Target, a ribosome-associated protein of the HPF/RaiA family from Actinomycetota: MELRVSAPGSHLEDADVDRIEKDLQKIDRRLSRFDEVHAEVRINKNDSHSIDFNVTLELQYGKHHLVARTENADMNQAVREAREDVLRQINDKSRGGHSSFAKRR

Starting binder, a nanobody: QVQLQESGGGLVQAGGSLRLSCKASGILSDFIALTWYRQAPGKERELVALIYGERLKITVDSVKGRFTISRDNVQNTVYLEMNNLKPEDTAVYYCNARHSRTGEKYWGQGTQVTVSS

Predicted complex (target, then binder):
């Protein structure tokens, strides 16, 4: 998987990077049979009234293009929720998407 | 104790290319994450690129399509290929390695990259 990270207006601490690695590794593992997987994580901090993080996770693999958008006061929680959303969408595409291999199980 | 040594920095004109190397004194395959950071004067250290395991590559948007990280476990070396360099890429570049079993992080001393307009 090739992942691009954008966090304008936010500084990613070493610990934040470590958590992003672990979250995206779960997606990479789920899609290990695909040669080309491209992802983008955009993290936008909104602090006009209170601190809040908007996370957009985009994922491209095979013919699929998935998007998750989450919002949380904790940046790492927003990223985790975006990962969970994408994993759910991947599972849904496996059952009803382009795949026709289920009869071989 | 693992030691990391960066090399390949220097002065280059805008639009130019450099390849940074980070030589490890130990076995590079013992490390789950290998990372390049940079720090410009008066700024905080920032992530540039990392490789997690063998295939998960992460880059920041500011270097999109210009920088490529790779690892050579035979040579115990991490590379950063930098193309189409811009003045804003001027910084000290640091290599970091995180051990798979212990989670310990090791840092290099850094290499200066200066991009002139």
């Amino acid at each position: 998987m090739e992942l691009r990270v954008s966090a304008p207006g936010s500084h990613l601490e070493d610990a934040d990077v470590d958590r992003i690695e672990k979250d995206l590794q779960k997606i990479d593992r789920r899609l290990s049979r695909f040669d080309e997987v491209h992802a983008e994580v955009r993290i936008n901090k909104n602090d006009s009234h209170s601190i809040d993080f908007n996370v957009t996770l985009e994922l491209q693999y095979g013919k699929h293009h998935l998007v998750a958008r989450t919002e949380n006061a904790d940046m790492n929680q927003a990223v985790r929720e975006a990962r969970e959303d994408v994993l759910r969408q991947i599972n849904d595409k496996s059952r009803g998407g382009h795949s026709s291999f289920a009869k071989r199980r | 104790q693992v030691q990391l040594q960066e090399s390949g920095g220097g002065l280059v004109q805008a639009g130019g290319s450099l390849r940074l190397s980070c030589k490890a004194s130990g076995i590079l395959s013992d490390f789950i994450a290998l990372t390049w950071y940079r720090q410009a004067p008066g700024k905080e250290r920032e992530l540039v690129a990392l490789i997690y395991g063998e295939r998960l590559k992460i880059t920041v948007d500011s270097v999109k399509g210009r920088f490529t990280i790779s690892r050579d476990n035979v040579q115990n070396t991490v590379y950063l290929e930098m193309n189409n360099l811009k003045p804003e890429d001027t910084a000290v570049y640091y290599c970091n390695a995180r051990h798979s079993r212990t989670g310990e992080k090791y840092w290099g001393q850094g290499t200066q990259v200066t991009v002139s307009s």

The site combined a target strand, Met1 to Ser6, with a helical face bearing the acidic Asp14, Asp18, Glu21 and Asp28. The binder's CDR2 paired with the strand through its backbone, while CDR3 and the framework also met the helix. Numbering is sequential along each chain, not by an antibody scheme.

All structures were computed, and every gain, loss or tie was an estimate, not a measurement. Each step made replacements in the incumbent, the best binder so far, and was judged against it.

Step 1 was p.Leu50Arg + p.Ile58Phe, both in CDR2. Leu50 had rested against target Glu21, and Ile58 against target Leu3 and Glu21. The pair was predicted to destabilize the complex greatly. No reliable pose emerged; the larger side chains may have crowded the interface, but neither could be blamed individually.

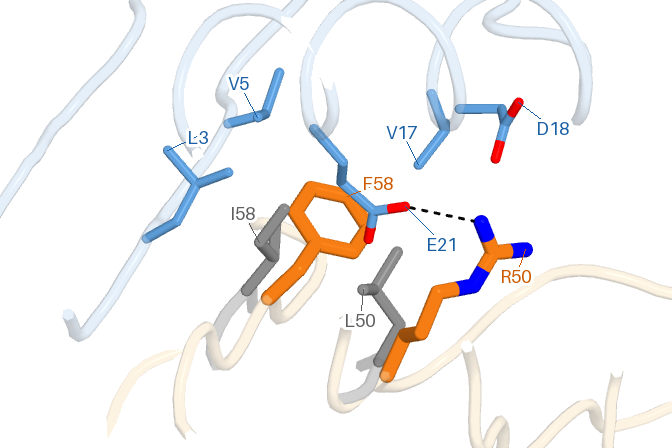
Replacements p.Leu50Arg + p.Ile58Phe near target Leu3, Val5 and Glu21, with old side chains gray, new ones orange and target residues blue. Dashes in these pictures mark polar contacts in a single prediction; only those that persist from model to model count as bonds in the text.

Step 2, p.Lys105Tyr, changed a CDR3 lysine that formed a salt bridge with target Asp18. A large reduction in affinity was expected. The variant could not be placed with confidence, plausibly because neutral tyrosine cannot balance the aspartate's charge.

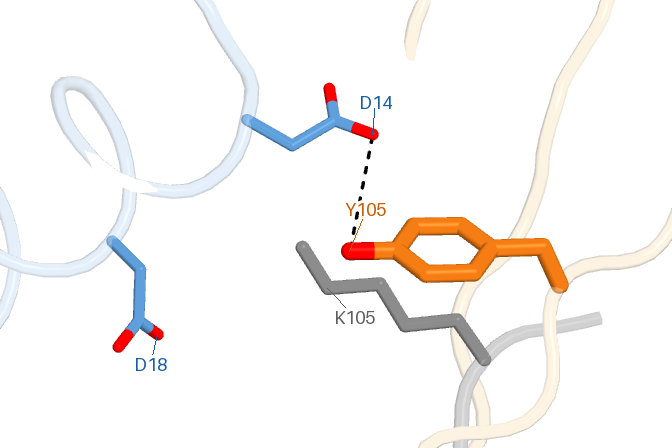
Position 105, p.Lys105Tyr, beside target Asp14 and Asp18.

In step 3, p.Thr35Asn + p.Ile58Pro, the CDR1 threonine had no lasting target contact, whereas Ile58 touched target Leu3 and Glu21. The result was far inferior by the score, with an uncertain pose. Proline lacks a backbone NH and could have distorted the pairing strand, although its effect was not isolated.

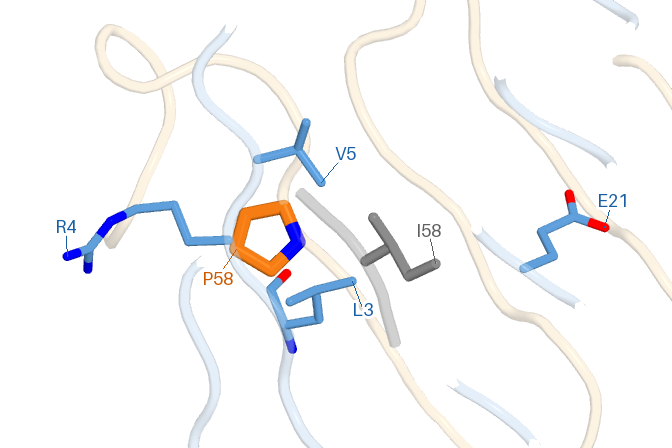
Replacement p.Ile58Pro, overlaid on the earlier pose, with target Leu3, Arg4, Val5 and Glu21.

Step 4, p.Leu56His, altered a CDR2 leucine lying against target Met1 and Gln25. It was predicted to destabilize the complex severely, and gave no dependable pose. Histidine may have been too polar for a position beside methionine.

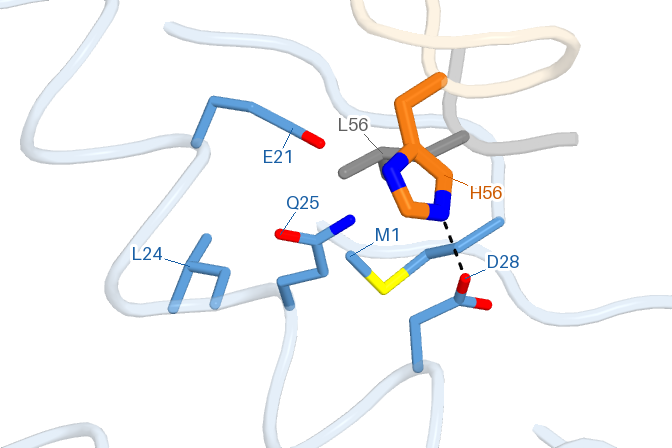
Position 56, p.Leu56His, among target Met1, Leu24 and Gln25.

Step 5 combined p.Ala33Ser + p.Arg98Lys. Ala33 in CDR1 only grazed target Glu21, and Arg98 in CDR3 formed salt bridges with target Asp18 and Glu21. The pair was expected to enhance affinity and became the incumbent. Ser33 hydrogen-bonded to Glu21, while Lys98 kept both bridges. Elsewhere, binder Arg55, Leu56 and Ile58 gained contacts with target Phe34, Leu24 and Val5, respectively, and binder Tyr37 lost its hydrogen bond to target Asp14. The added hydroxyl plausibly helped, but the credit belonged to the pair.

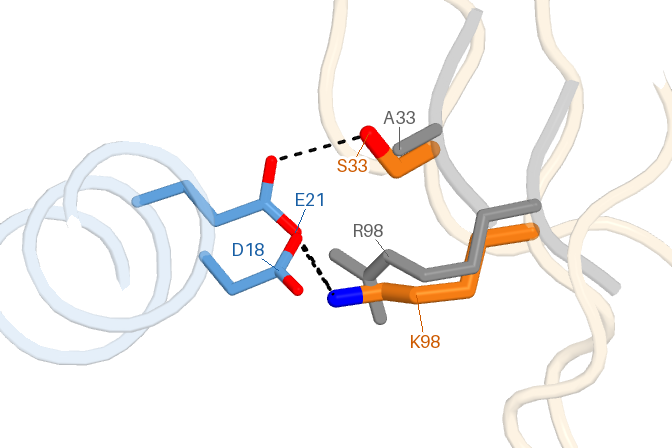
Replacements p.Ala33Ser + p.Arg98Lys facing target Asp18 and Glu21.

Step 6 was p.Thr59Tyr, at a CDR2 residue whose backbone hydrogen-bonded to target Leu3 and Val5. By the score it was about level, so the incumbent stayed. Tyr59 made the same bonds, which probably explained the tolerance: they do not involve the side chain.

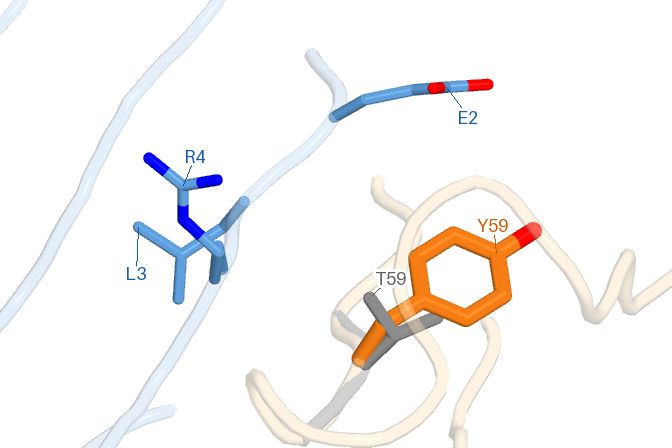
Position 59, p.Thr59Tyr, alongside target Glu2, Leu3 and Arg4.

Step 7, p.Ser33Asn + p.Thr59Leu, changed the hydrogen-bond donor to target Glu21 and the backbone partner of target Leu3 and Val5. Affinity was expected to fall sharply. No trustworthy pose was found. Since position 59 had accepted tyrosine, a poor fit of the longer asparagine was plausible, though unproven.

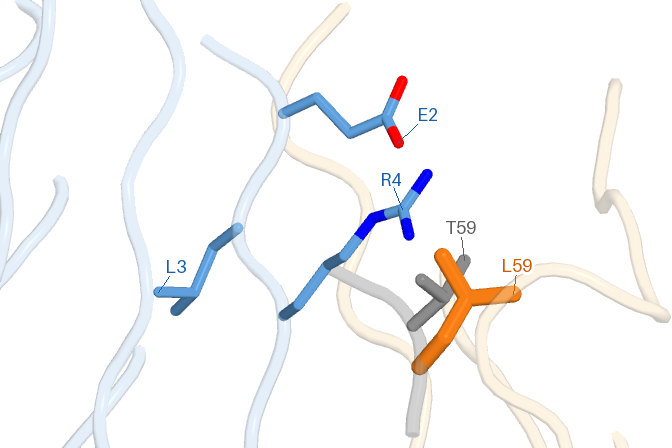
Replacement p.Thr59Leu next to target Glu2, Leu3 and Arg4.

Step 8, p.Lys105Gly, returned to the lysine paired with target Asp18. The variant was far inferior by the score and had no convincing pose. Glycine and tyrosine share little except neutrality, so the missing positive charge was the simplest inference.

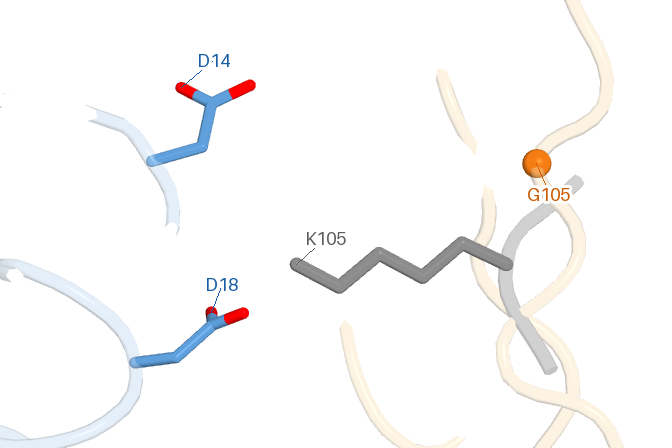
Position 105, p.Lys105Gly, near target Asp14 and Asp18.

Step 9 made p.Arg55Trp + p.Lys57Ser in CDR2. Arg55 formed a salt bridge with target Asp28 and hydrogen bonds to the backbone of target Leu31, Ser32 and Phe34. Its own backbone bonded to target Met1, and that of Lys57 to Met1 and Leu3. Strong destabilization of the complex was predicted, with no reliable placement. Tryptophan could hardly reproduce arginine's polar network, but the serine might also have contributed.

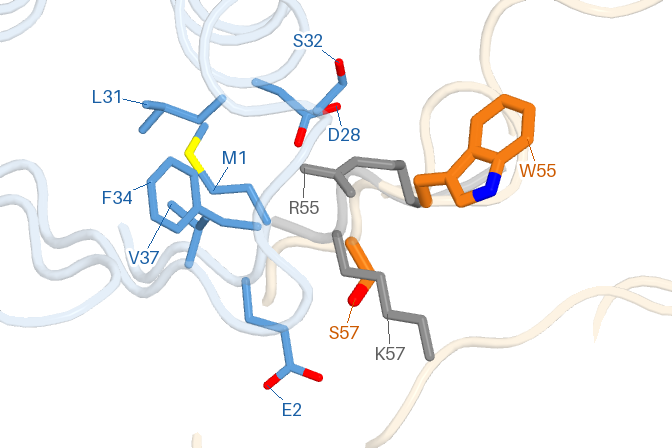
Replacements p.Arg55Trp + p.Lys57Ser, superimposed on the earlier pose, with target Met1, Asp28, Leu31, Ser32 and Phe34.

Step 10 was p.Ile58Thr, where isoleucine nestled against target Leu3, Val5 and Glu21. This was expected to reduce affinity greatly, and the pose was uncertain. Threonine keeps the branching but is smaller and polar, which suggested a need for well-fitted hydrophobic bulk, consistent with the earlier phenylalanine and proline variants.

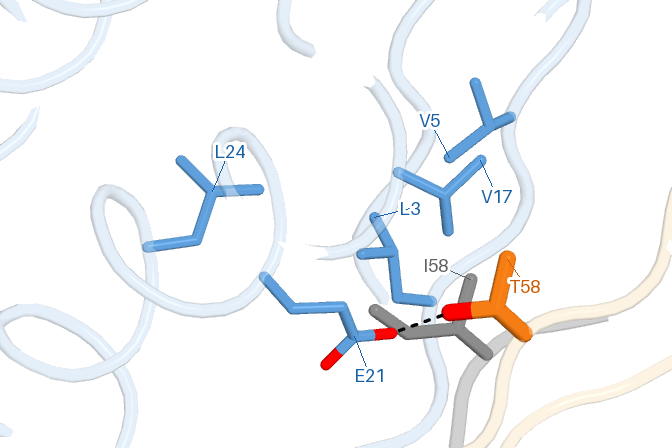
Position 58, p.Ile58Thr, facing target Leu3, Val5 and Glu21.

Step 11 joined p.Arg55Ile + p.Lys98Arg. Arg55 held target Asp28 and the nearby backbone, while Lys98 bridged target Asp18 and Glu21. The variant proved far inferior by the score, lacking a credible pose. Arginine at 98 had made both bridges in the starting binder, so suspicion fell mainly on the uncharged Ile55.

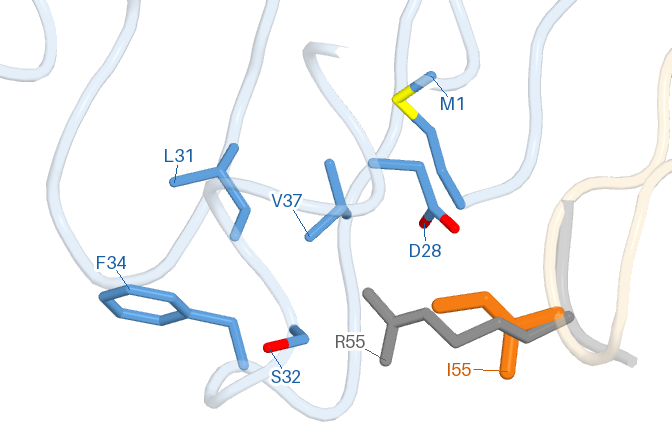
Replacement p.Arg55Ile, laid over the earlier pose, with target Asp28, Leu31, Ser32 and Phe34.

Step 12, p.Tyr52Ile, changed a CDR2 tyrosine lying on target Glu21 and Gln25. It was predicted to destabilize the complex greatly. No pose could be trusted; a shorter, wholly nonpolar side chain may have suited these polar neighbors poorly.

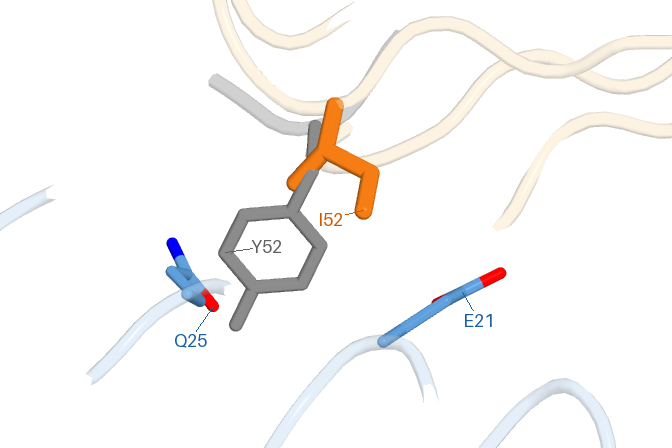
Position 52, p.Tyr52Ile, opposite target Glu21 and Gln25.

In step 13, p.Ser33Thr, the serine had been hydrogen-bonded to target Glu21. Affinity was expected to remain about the same, and Ser33 was retained. Threonine kept the bond and added packing against Glu21, while binder Leu56 and Ile58 lost some contacts. Either small hydroxyl residue apparently served.

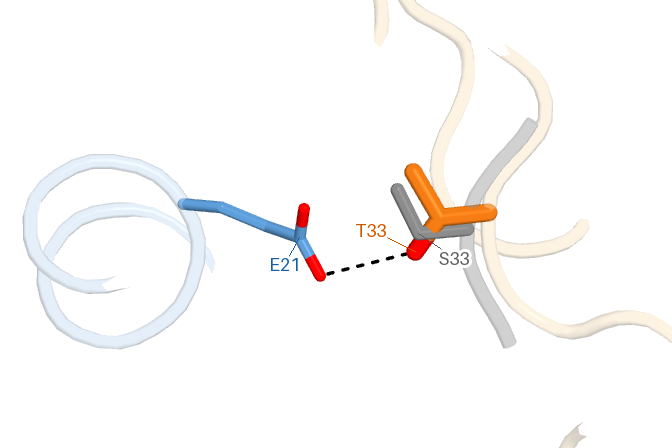
Position 33, p.Ser33Thr, with target Glu21.

Step 14 was p.Leu56Phe + p.Thr59Tyr. Leu56 touched target Met1, Leu24 and Gln25, and Thr59 paired with the target strand. The combination was predicted to stabilize the complex and became the incumbent. Phe56 additionally reached target Leu3, Glu21 and Asp28. Tyr59 kept the backbone bonds and leaned on target Glu2, which also gained a salt bridge from binder Lys64. Because Tyr59 alone had been neutral, phenylalanine probably drove the gain, perhaps aided by the tyrosine. Given histidine's result, hydrophobic area seemed to matter more than merely having a ring.

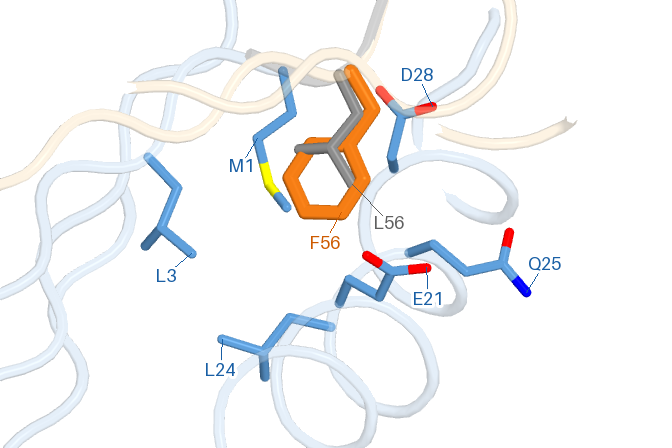
Replacement p.Leu56Phe amid target Met1, Leu3, Glu21, Leu24, Gln25 and Asp28.

Step 15, p.Tyr52Lys, revisited the tyrosine resting on target Glu21 and Gln25. The variant was superior by the score and took over as incumbent. Lys52 formed a salt bridge with Glu21, and both touched and hydrogen-bonded to Gln25. Unlike isoleucine, lysine offers reach and a charged tip, which likely suited the acidic helix.

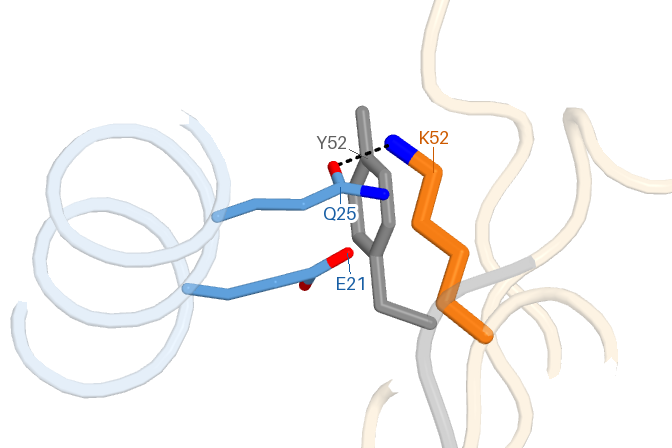
Position 52, p.Tyr52Lys, beside target Glu21 and Gln25.

Step 16, p.Phe56Leu + p.Tyr59Thr, restored two starting residues. Phe56 had spanned target Met1 and the helix from Glu21 to Asp28, while Tyr59 touched target Glu2 and paired with the strand. A large loss of affinity was expected. Leu56 reached only Met1 and Glu21, Thr59 kept just its backbone bonds, and binder Ser33 lost its bond to Glu21. The thinner packing was a likely cause.

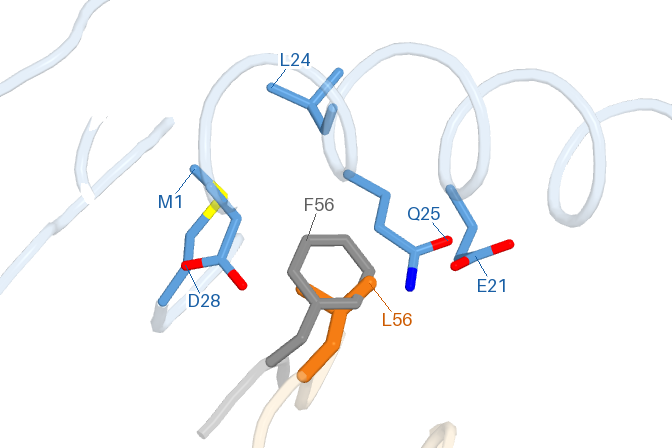
Replacement p.Phe56Leu with target Met1, Glu21, Leu24, Gln25 and Asp28.

Step 17 was p.Arg55Asn + p.Tyr59Thr. Arg55 engaged target Met1, Asp28, Leu31 and Phe34, and Tyr59 lay along target Glu2, Leu3 and Val5. The complex was predicted to be strongly destabilized. Both new residues kept only their backbone-to-backbone bonds, and binder Lys64 lost its bridge to Glu2. Asparagine probably lacked the length and charge for arginine's role, though losing Tyr59 may also have mattered.

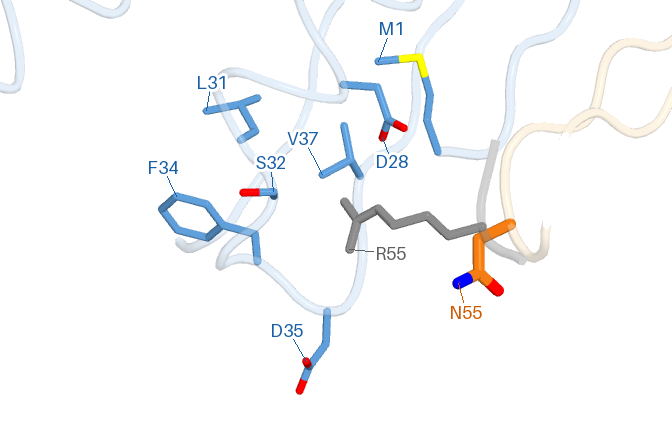
Replacement p.Arg55Asn near target Met1, Asp28, Leu31 and Phe34.

The best design was the incumbent from step 15, carrying p.Ala33Ser + p.Tyr52Lys + p.Leu56Phe + p.Thr59Tyr + p.Arg98Lys. It was far superior to the start by the score, with a confidently modelled interface.

Its sequence: QVQLQESGGGLVQAGGSLRLSCKASGILSDFISLTWYRQAPGKERELVALIKGERFKIYVDSVKGRFTISRDNVQNTVYLEMNNLKPEDTAVYYCNAKHSRTGEKYWGQGTQVTVSS

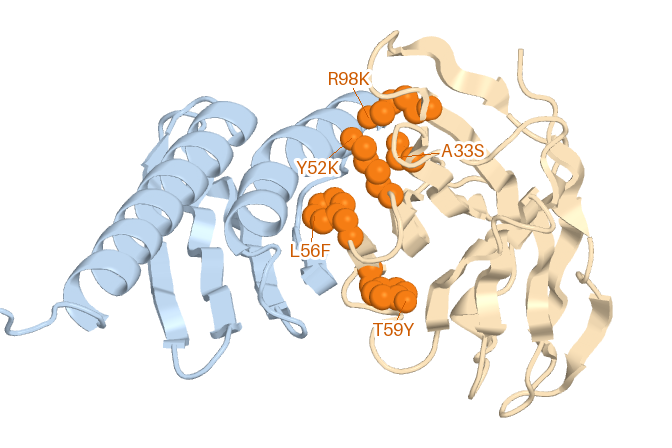
The whole final complex, target pale blue and binder pale orange, with side chains that differ from the start as orange spheres.

Overall, the predictions favored positive charge facing the target's acidic helix: binder Lys105 at Asp18, Lys98 at Asp18 and Glu21, Lys52 at Glu21, and Arg55 at Asp28, although Arg55 was never changed alone. A small hydroxyl residue at binder position 33 also suited target Glu21.

Between the target's helix and strand, they favored hydrophobic binder residues, Phe56 over target Met1 and Leu24, and Ile58 against target Leu3 and Val5. The binder backbone at 55, 57, 59 and 61 paired with the target strand, and tyrosine at 59 was worth keeping alongside Phe56. The changes to avoid, by these predictions, were removing the charge at 105, placing polar residues at 56 or 58, putting isoleucine at 52 and, less certainly, giving up Arg55 or introducing proline into the pairing strand.